The nanobody covered a patch on a sulfurtransferase of the TusA family where the exposed edge of a β-strand ran beside a helix, with loops on either side. Binding was never measured, and every structure and outcome described here was computed.

The target sequence was: MGEAGEGHGITHRLDVLGFNCPVPVAKTREALEELANGNVLEVLADDPETLQDMPLLIGRGPHALLEVNKEEGEIRFVIEVKA

The starting nanobody sequence was: QVQLVESGGGLVQPGGSLRLSCAASGSDFSLNRMGWYRQAPGKQRELVAHINSNGYTRYADSVKGRFTISRDNAKNTVYLQMNSLKPEDTAVYYCNEEERSPGLSISLYRVEGNSWGQGTQVTVSS

Structure prediction before any mutation:
């Protein structure tokens, strides 16, 4: 069936819509620690601070930030897990 | 196993209203992300609305202000109230449940763990 993030092979979705700093980043870190190499995580957020905070989190670690999109207050991150 | 049964579809005139229901069984409904999707003939299935376990909702632009998603965790049921219906809303409407991924995070879902209902037809025609 259809799914969001089709172009990157999304395997997991983290839904942090409605949460504000620091929760979206904290939950993303927690999820990345639980996921396996090769998993692709889609993060759905609406806190605008994630546009700054998420690249900082990912840039400090081994994972790859593949995509960042913002449409009408919804922010979508696509992260490839590299363990 | 998770089973989703949609109901409430039908034929309605433009400007009319319908309320769709989706009854879930065999799942931990209160923790799961629920949604409605629709598919018109010859088109890809598209998102209509989501509601997460905290009750936070999101809508496709084409339905904002006209449709309302809600959930009743005591009845394991998700609803879609559709008002001001237009011919372009004609489609089969599917209920979707995103099952929580194993582990500590309650906001994390497996994409391939999705469950789908059989669909209910909504036809908006004068």
């Amino acid at each position: 069936m259809g799914e969001a993030g089709e172009g990157h092979g999304i395997t997991h979705r983290l839904d942090v819509l409605g949460f504000n700093c620091p929760v979206p980043v904290a939950k993303t870190r927690e999820a990345l620690e639980e996921l396996a190499n090769g998993n692709v995580l889609e993060v759905l957020a609406d806190d605008p601070e994630t546009l700054q905070d998420m690249p900082l989190l990912i840039g400090r670690g081994p994972h790859a930030l593949l995509e960042v999109n913002k449409e009408e207050g919804e922010i979508r991150f696509v992260i490839e897990v590299k363990a | 196993q998770v089973q989703l049964v949609e109901s409430g579809g039908g034929l309605v005139q433009p400007g009319g209203s319908l309320r769709l229901s989706c009854a879930a069984s065999g799942s931990d409904f209160s923790l799961n992300r629920m949604g409605w999707y629709r598919q018109a003939p010859g088109k890809q299935r598209e998102l209509v609305a989501h509601i997460n376990s905290n009750g936070y909702t999101r809508y496709a632009d084409s339905v904002k202000g006209r449709f309302t998603i809600s959930r009743d965790n005591a009845k394991n049921t998700v609803y879609l109230q559709m008002n001001s219906l237009k011919p372009e809303d004609t489609a089969v409407y599917y209920c979707n449940e995103e099952e929580r991924s194993p582990g500590l995070s309650i906001s994390l879902y497996r994409v391939e763990g999705n469950s789908w209902g059989q669909g209910t037809q909504v036809t908006v025609s004068s």

Residues were numbered sequentially along each chain, without an antibody numbering scheme. In the starting model, the binder's CDR3 lay along the strand edge, with Ser107, Tyr109 and Val111 forming backbone hydrogen bonds to the target's Asp15, Arg13 and Thr11. This design was the initial running best, and changes were carried forward only when they improved on it.

The first mutant combined Arg33 to Asn in CDR1 with Gly103 to Gln and Ser105 to Thr in CDR3, and its predicted effect was to reduce binding. Arg33 had formed a salt bridge with the target's Asp15, while Ser105 had a backbone hydrogen bond to Glu34, which Gly103 only grazed. The mutant could not be placed reliably on the target. Losing the salt bridge was a plausible cause, though not an isolated one.

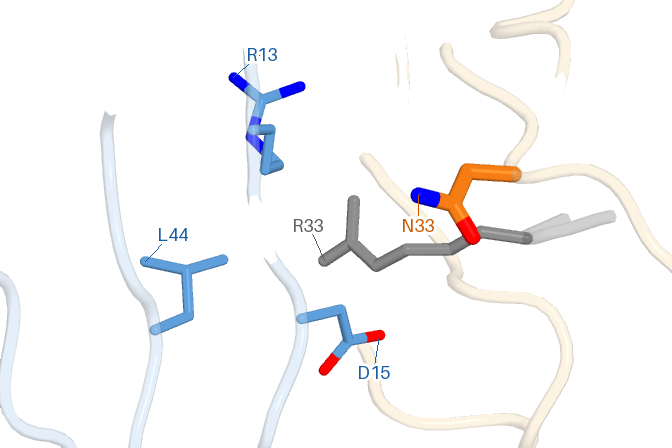
Arg33 to Asn near the target's Arg13, Asp15 and Leu44, with the old side chain gray, the new one orange and target residues blue. These views use one predicted model apiece and draw its polar contacts as dashes; the text goes by what most predictions agree on, which may be fewer bonds.

The mutant with Tyr56 to Leu in CDR2 and Leu108 to Asp in CDR3 behaved in the model as a compromised binder. Tyr56 had rested on the target's Leu17 and Gly18 and hydrogen-bonded to Asp46, and Leu108 had packed against Leu14 and Ala31. No dependable binding position emerged. Leucine cannot supply tyrosine's side-chain hydrogen bond, and aspartate is costly to bury among nonpolar groups, so either could have been responsible.

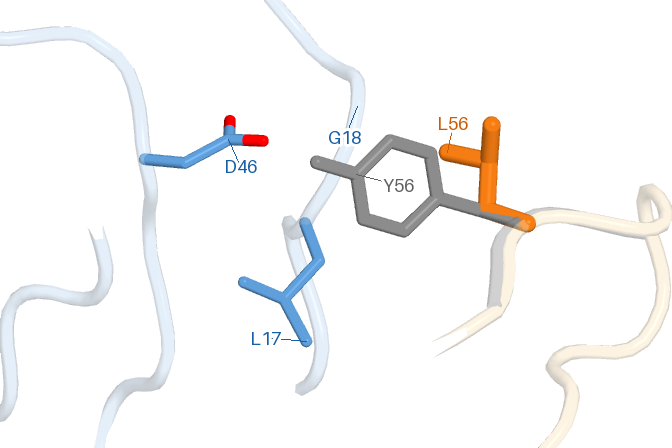
Tyr56 to Leu, laid onto the earlier pose, near the target's Leu17, Gly18 and Asp46.

The Val111 to Met mutant, in CDR3, was expected to bind about as well as the running best. Methionine kept the backbone bond to the target's Thr11 and the packing on Ile10 and Thr11, while exchanging His12 for Arg13. The longer side chain apparently rearranged contacts without adding much, and valine stayed.

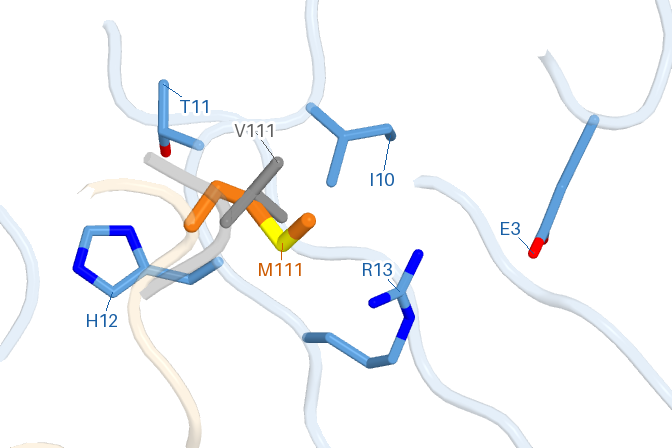
Val111 to Met beside the target's Ile10, Thr11, His12 and Arg13.

Changing Leu104 to Ile and Leu108 to Asp, both in CDR3, reduced predicted binding. Leu104 had bonded to the target's Glu34 through its backbone, which isoleucine could in principle also do, but the complex became uncertain. Suspicion fell again on placing a charge against the target's Leu14 and Ala31, although Asp108 was not tested alone.

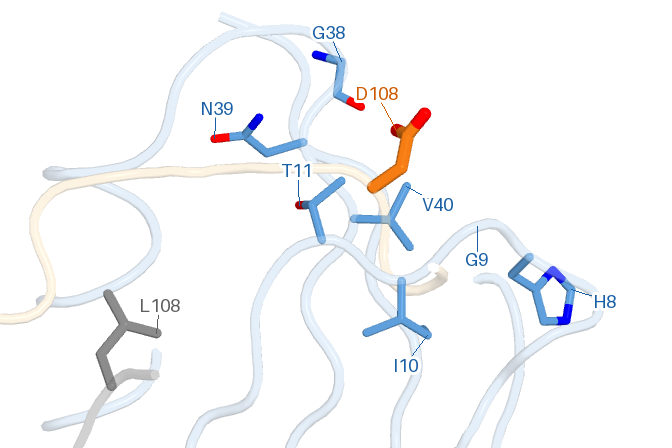
Leu108 to Asp, laid onto the earlier pose, with the target's His8 to Thr11 and Gly38 to Val40.

The mutant with Pro102 to His and Ser107 to Leu, both in CDR3, was modelled as an improved binder. Pro102 had only brushed the target's Glu34, and histidine made no lasting contact. Leu107 kept serine's backbone bond to Asp15 and added packing against the target's Phe19. That nonpolar contact was the likelier source of the gain, although replacing proline could also have altered the loop. Both changes entered the running best.

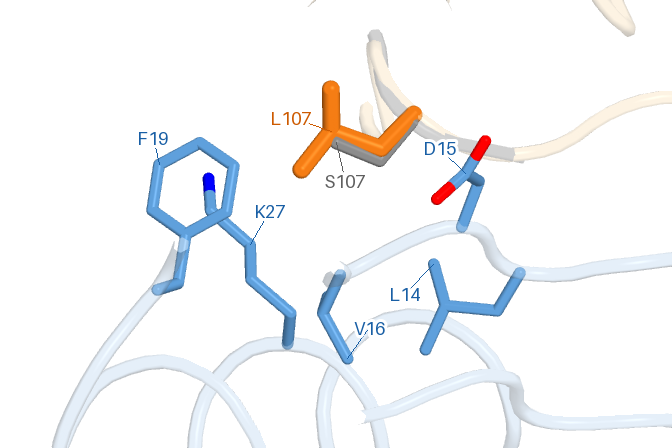
Ser107 to Leu among the target's Leu14, Asp15, Val16, Phe19 and Lys27.

The CDR3 mutant carrying Ser105 to Asn, Leu107 to Met and Tyr109 to Trp was expected to bind far less tightly than the running best. Ser105 had been hydrogen-bonding to the target's Glu30 and Glu34, Leu107 lay against Phe19, and Tyr109 lay on Asp15. The model found no convincing complex. Longer or bulkier side chains may have crowded this segment, but their effects could not be separated.

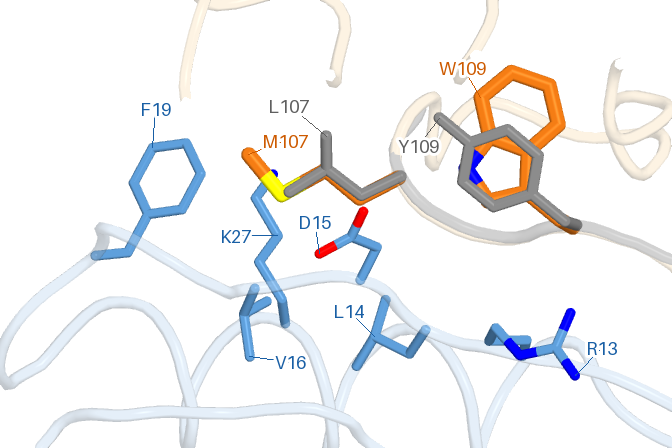
Leu107 to Met and Tyr109 to Trp near the target's Arg13, Asp15, Phe19 and Lys27.

The predicted effect of Tyr109 to Arg with Arg110 to Lys, in CDR3, was to reduce binding sharply. Tyr109 had paired its backbone with the target's Arg13, whereas Arg110 scarcely reached Thr11 and His12. The mutant had no reliable pose. Arginine at 109 would replace an aromatic ring with a positive charge near Arg13, a more drastic change than the conservative lysine.

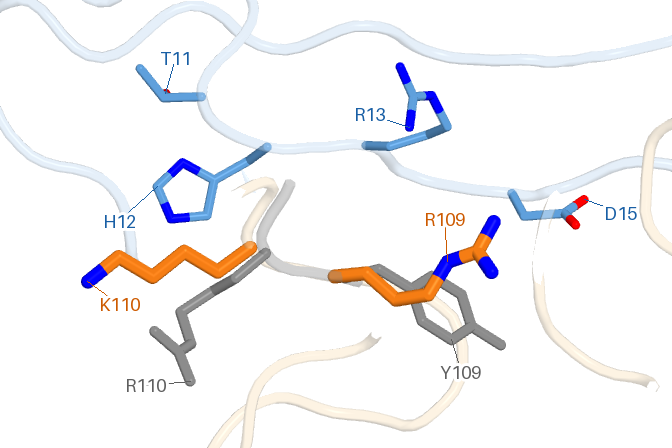
Tyr109 to Arg and Arg110 to Lys beside the target's Thr11, His12, Arg13 and Asp15.

The Leu107 to Ile mutant behaved in the model as a severely compromised binder. Leucine had both bonded to the backbone of the target's Asp15 and packed on Phe19, yet its isomer left the complex unresolved. Isoleucine branches at the β-carbon, unlike leucine or the original serine, which suggested that there was little room for bulk next to this backbone.

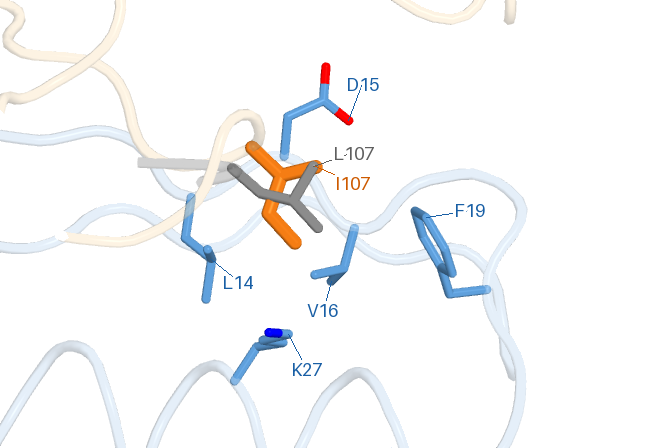
Leu107 to Ile near the target's Leu14, Asp15, Val16, Phe19 and Lys27.

The mutant with Tyr56 to Leu, Ser105 to Gly and Tyr109 to His was expected to bind much less tightly than the running best. It removed the ring lying on the target's Leu17 and Gly18, deleted the hydroxyl facing Glu30 and Glu34, and shrank the ring over Asp15. No trustworthy pose remained, and with CDR2 and CDR3 altered together, no single change could be blamed.

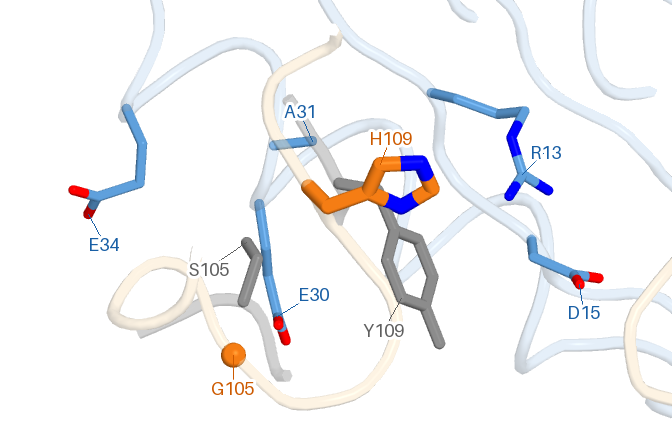
Tyr109 to His and Ser105 to Gly with the target's Arg13, Asp15, Glu30, Ala31 and Glu34.

Gly103 to Tyr, in CDR3, did essentially nothing to predicted binding. Glycine had been at the fringe of the target's Glu34, and tyrosine found no stable partner. The binder's Leu104 and Ser105 lost their backbone bonds to Glu34 without evident cost, suggesting that those bonds were dispensable. Glycine was retained.

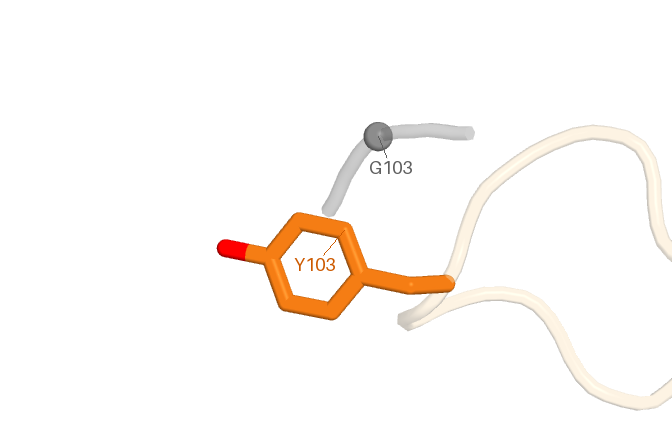
Gly103 to Tyr, with the old binder laid onto the new pose and no target residue close enough to draw.

The Tyr59 to His mutant, in CDR2, was modelled as an improved binder. Neither residue touched the target consistently, so the contacts did not explain the gain. His59 joined the running best.

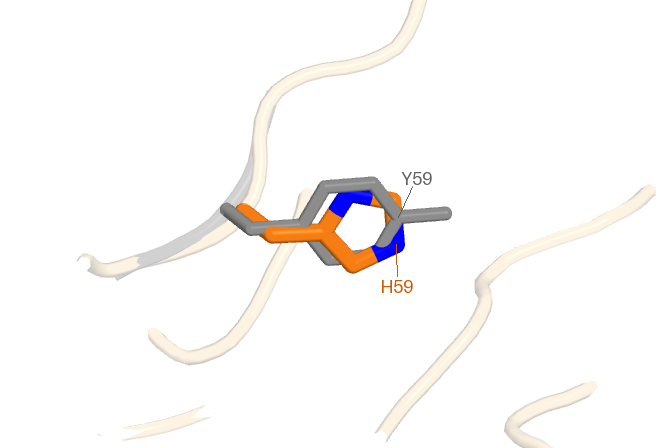
Tyr59 to His, with the old binder laid onto the new pose and no target residue within drawing range.

The CDR3 mutant with Arg110 to Lys, Val111 to Ile and Glu112 to Val was expected to bind far less tightly than the running best. Arg110 had been peripheral, but Val111 had packed along the target's Ile10 to Arg13, and both Val111 and Glu112 had backbone bonds to Thr11. The binder could no longer be positioned with confidence, perhaps because this end of the strand pairing was disturbed.

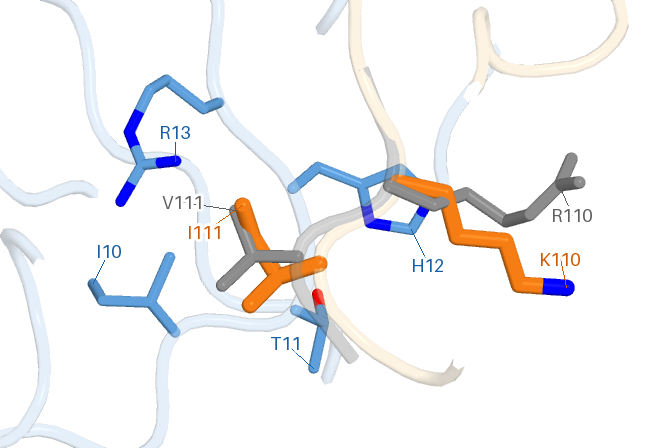
Val111 to Ile and Arg110 to Lys along the target's Ile10 to Arg13.

Val111 to Ile alone reduced predicted binding, though less severely. Isoleucine kept the backbone bond to the target's Thr11 and packed on the same residues as valine, so the contacts offered no explanation. Valine remained in the running best.

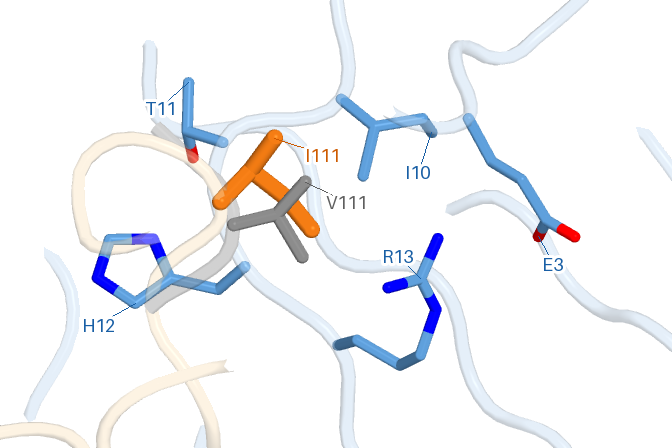
Val111 to Ile with the target's Glu3 and Ile10 to Arg13.

The CDR2 mutant with Asn52 to Tyr and Tyr56 to Asn behaved in the model as a badly compromised binder. Asn52 had hydrogen-bonded to the target's Asp15, and Tyr56 had covered Leu17 and Gly18. Swapping them gave no credible complex, possibly because it put a bulky ring at a tight polar site and a small amide on a nonpolar one.

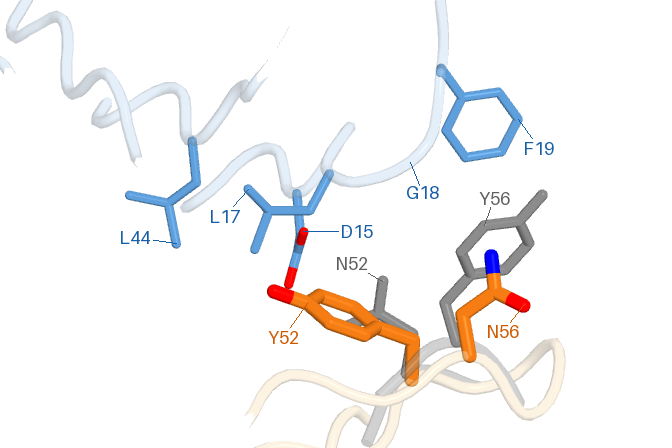
Asn52 to Tyr and Tyr56 to Asn, laid onto the earlier pose, near the target's Asp15, Leu17, Gly18 and Phe19.

The CDR3 mutant with Glu99 to Gln, Arg110 to Lys and Val111 to Ile was expected to bind far more tightly than the running best. Position 99 made no persistent contact before or after. Lys110 now packed on the target's His12, and Ile111 kept the backbone bond to Thr11 but left Ile10. The pose also shifted: the binder's Arg33 traded its salt bridge with Asp15 for one with Glu42, Asn52 moved from Asp15 to Glu74, and framework Tyr37 reached the target's Ala4.

Since Ile111 alone had been unfavorable, and had fared poorly with Lys110 and Val112, the gain seemed to depend on the combination. Removing the charge at 99 may have helped the binder settle on this acidic surface, but that change was not isolated. All three changes were carried forward.

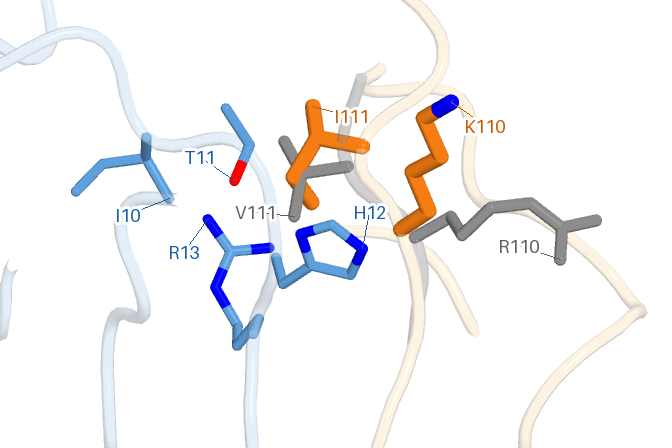
Val111 to Ile and Arg110 to Lys beside the target's Ile10, Thr11, His12 and Arg13.

The predicted effect of Asp28 to Ser and Arg33 to Leu in CDR1, with Gln99 to Arg in CDR3, was a large reduction in binding. Positions 28 and 99 stayed out of regular contact. Arg33 had formed salt bridges with the target's Glu6 and Glu42, whereas leucine merely grazed Arg13. The binder's Tyr56 also lost its packing on Asp46. The missing salt bridges were the most direct explanation, although the other changes could have contributed.

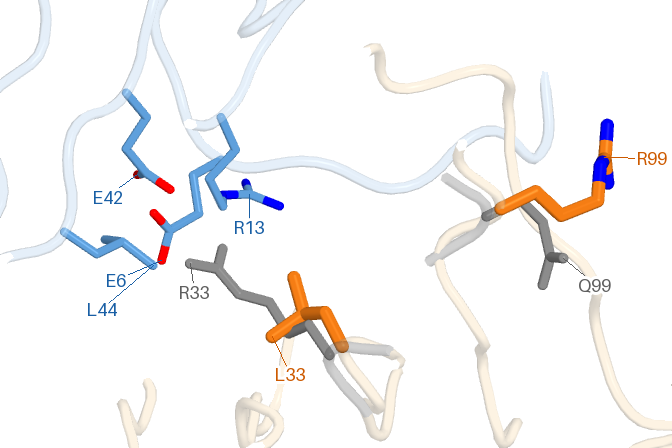
Arg33 to Leu and Gln99 to Arg, shown with the target's Glu6, Arg13, Glu42 and Leu44.

The Ser101 to Gly mutant, in CDR3, was modelled as a greatly compromised binder. Neither residue held a contact with the target, yet the pose moved. The binder's Arg33 returned from Glu42 to Asp15, Asn52 lost Glu74, and Tyr37 left Ala4. Glycine's flexibility may have loosened a loop shape that supported the newer pose. Serine was kept.

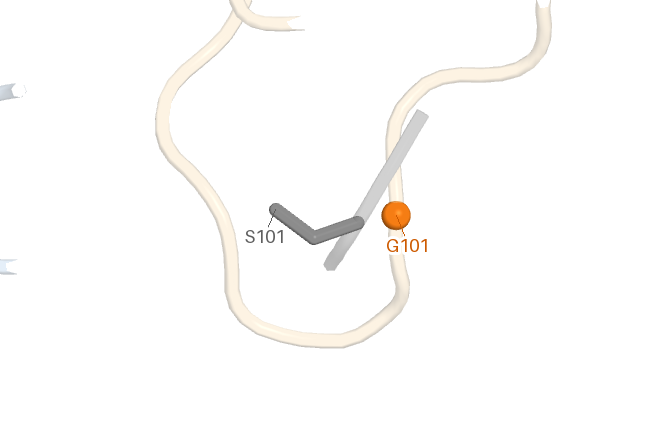
Ser101 to Gly, with the old binder laid onto the new pose and no target residue near enough to show.

The Ile106 to Pro mutant was expected to bind about as well as the running best. Neither side chain engaged the target steadily, and CDR3 apparently accommodated proline's constrained backbone here. Isoleucine stayed.

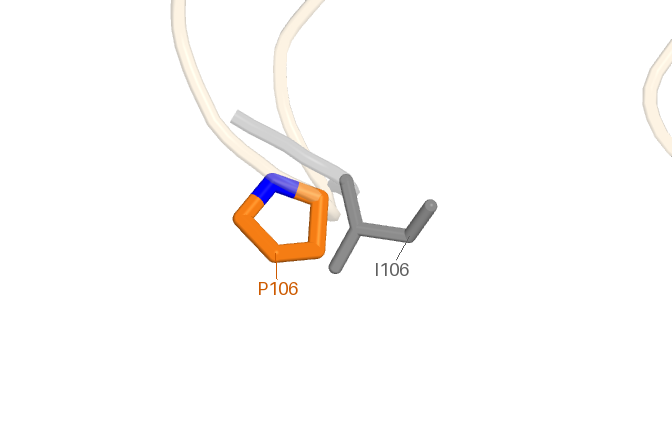
Ile106 to Pro, with no target residue close enough to draw.

Ser101 to Gly with His102 to Glu greatly reduced predicted binding. Both CDR3 positions remained without stable contacts, but the pose shifted again, and the binder's Arg33 and Asn52 abandoned the target's Glu42 and Glu74 for Asp15. This resembled the effect of Gly101 alone, so glutamate did not rescue it and was not needed to explain it.

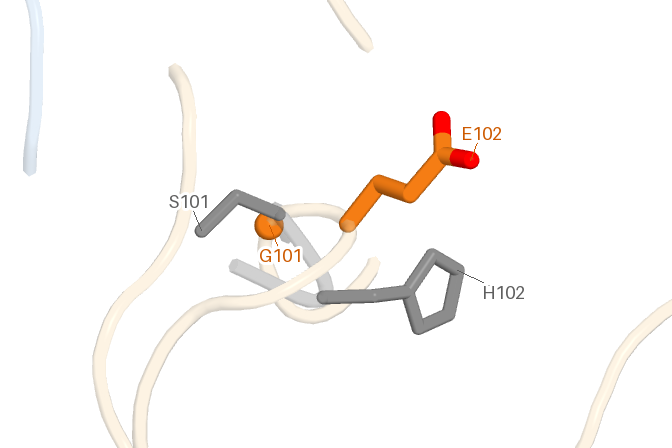
Ser101 to Gly and His102 to Glu, with the old binder laid onto the new pose and no target residue in drawing range.

The best design overall was the Gln99, Lys110 and Ile111 mutant, which also inherited His59, His102 and Leu107. It had a confidently modelled interface and was predicted to bind far better than the start.

Its sequence was: QVQLVESGGGLVQPGGSLRLSCAASGSDFSLNRMGWYRQAPGKQRELVAHINSNGYTRHADSVKGRFTISRDNAKNTVYLQMNSLKPEDTAVYYCNEEQRSHGLSILLYKIEGNSWGQGTQVTVSS

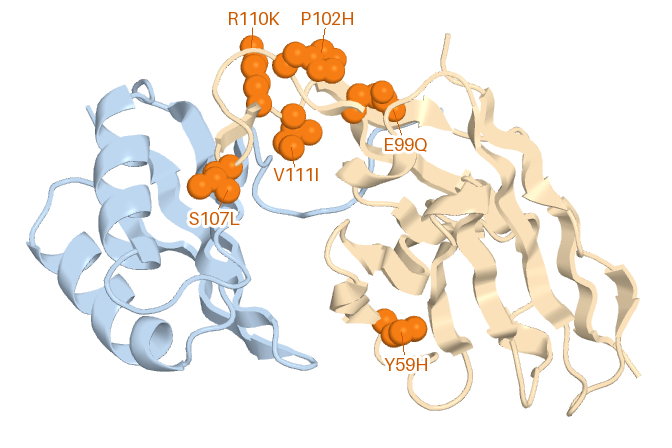
The final complex, with the target pale blue, the binder pale orange and the side chains that differ from the start as orange spheres.

The predictions favored a CDR3 paired along the target's strand edge, with binder positions 107, 109 and 111 bonded to the backbones of Asp15, Arg13 and Thr11. The preferred side chains were leucine at 107 against Phe19 and Lys27, leucine at 108 against Leu14 and Ala31, and tyrosine at 109 over Arg13. Position 111 accepted valine or methionine, while isoleucine was favored only alongside Gln99 and Lys110.

Around this core, the best model met the target's acidic residues with positive and polar groups. The binder's Arg33 paired with Glu6 and Glu42, Arg58 with Glu71 and Glu74, and Lys64 with Glu71. Asn52 hydrogen-bonded to Glu74, and Tyr56 covered Leu17 while bonding to Asp46. In the opposite direction, the binder's Glu98 paired with the target's Arg13.

The clearest changes to avoid were isoleucine at 107 and glycine at 101, each very unfavorable alone. With less certainty, because they were tested only in combinations, the predictions also argued against aspartate at 108 and against replacing Arg33, Tyr56 or Tyr109.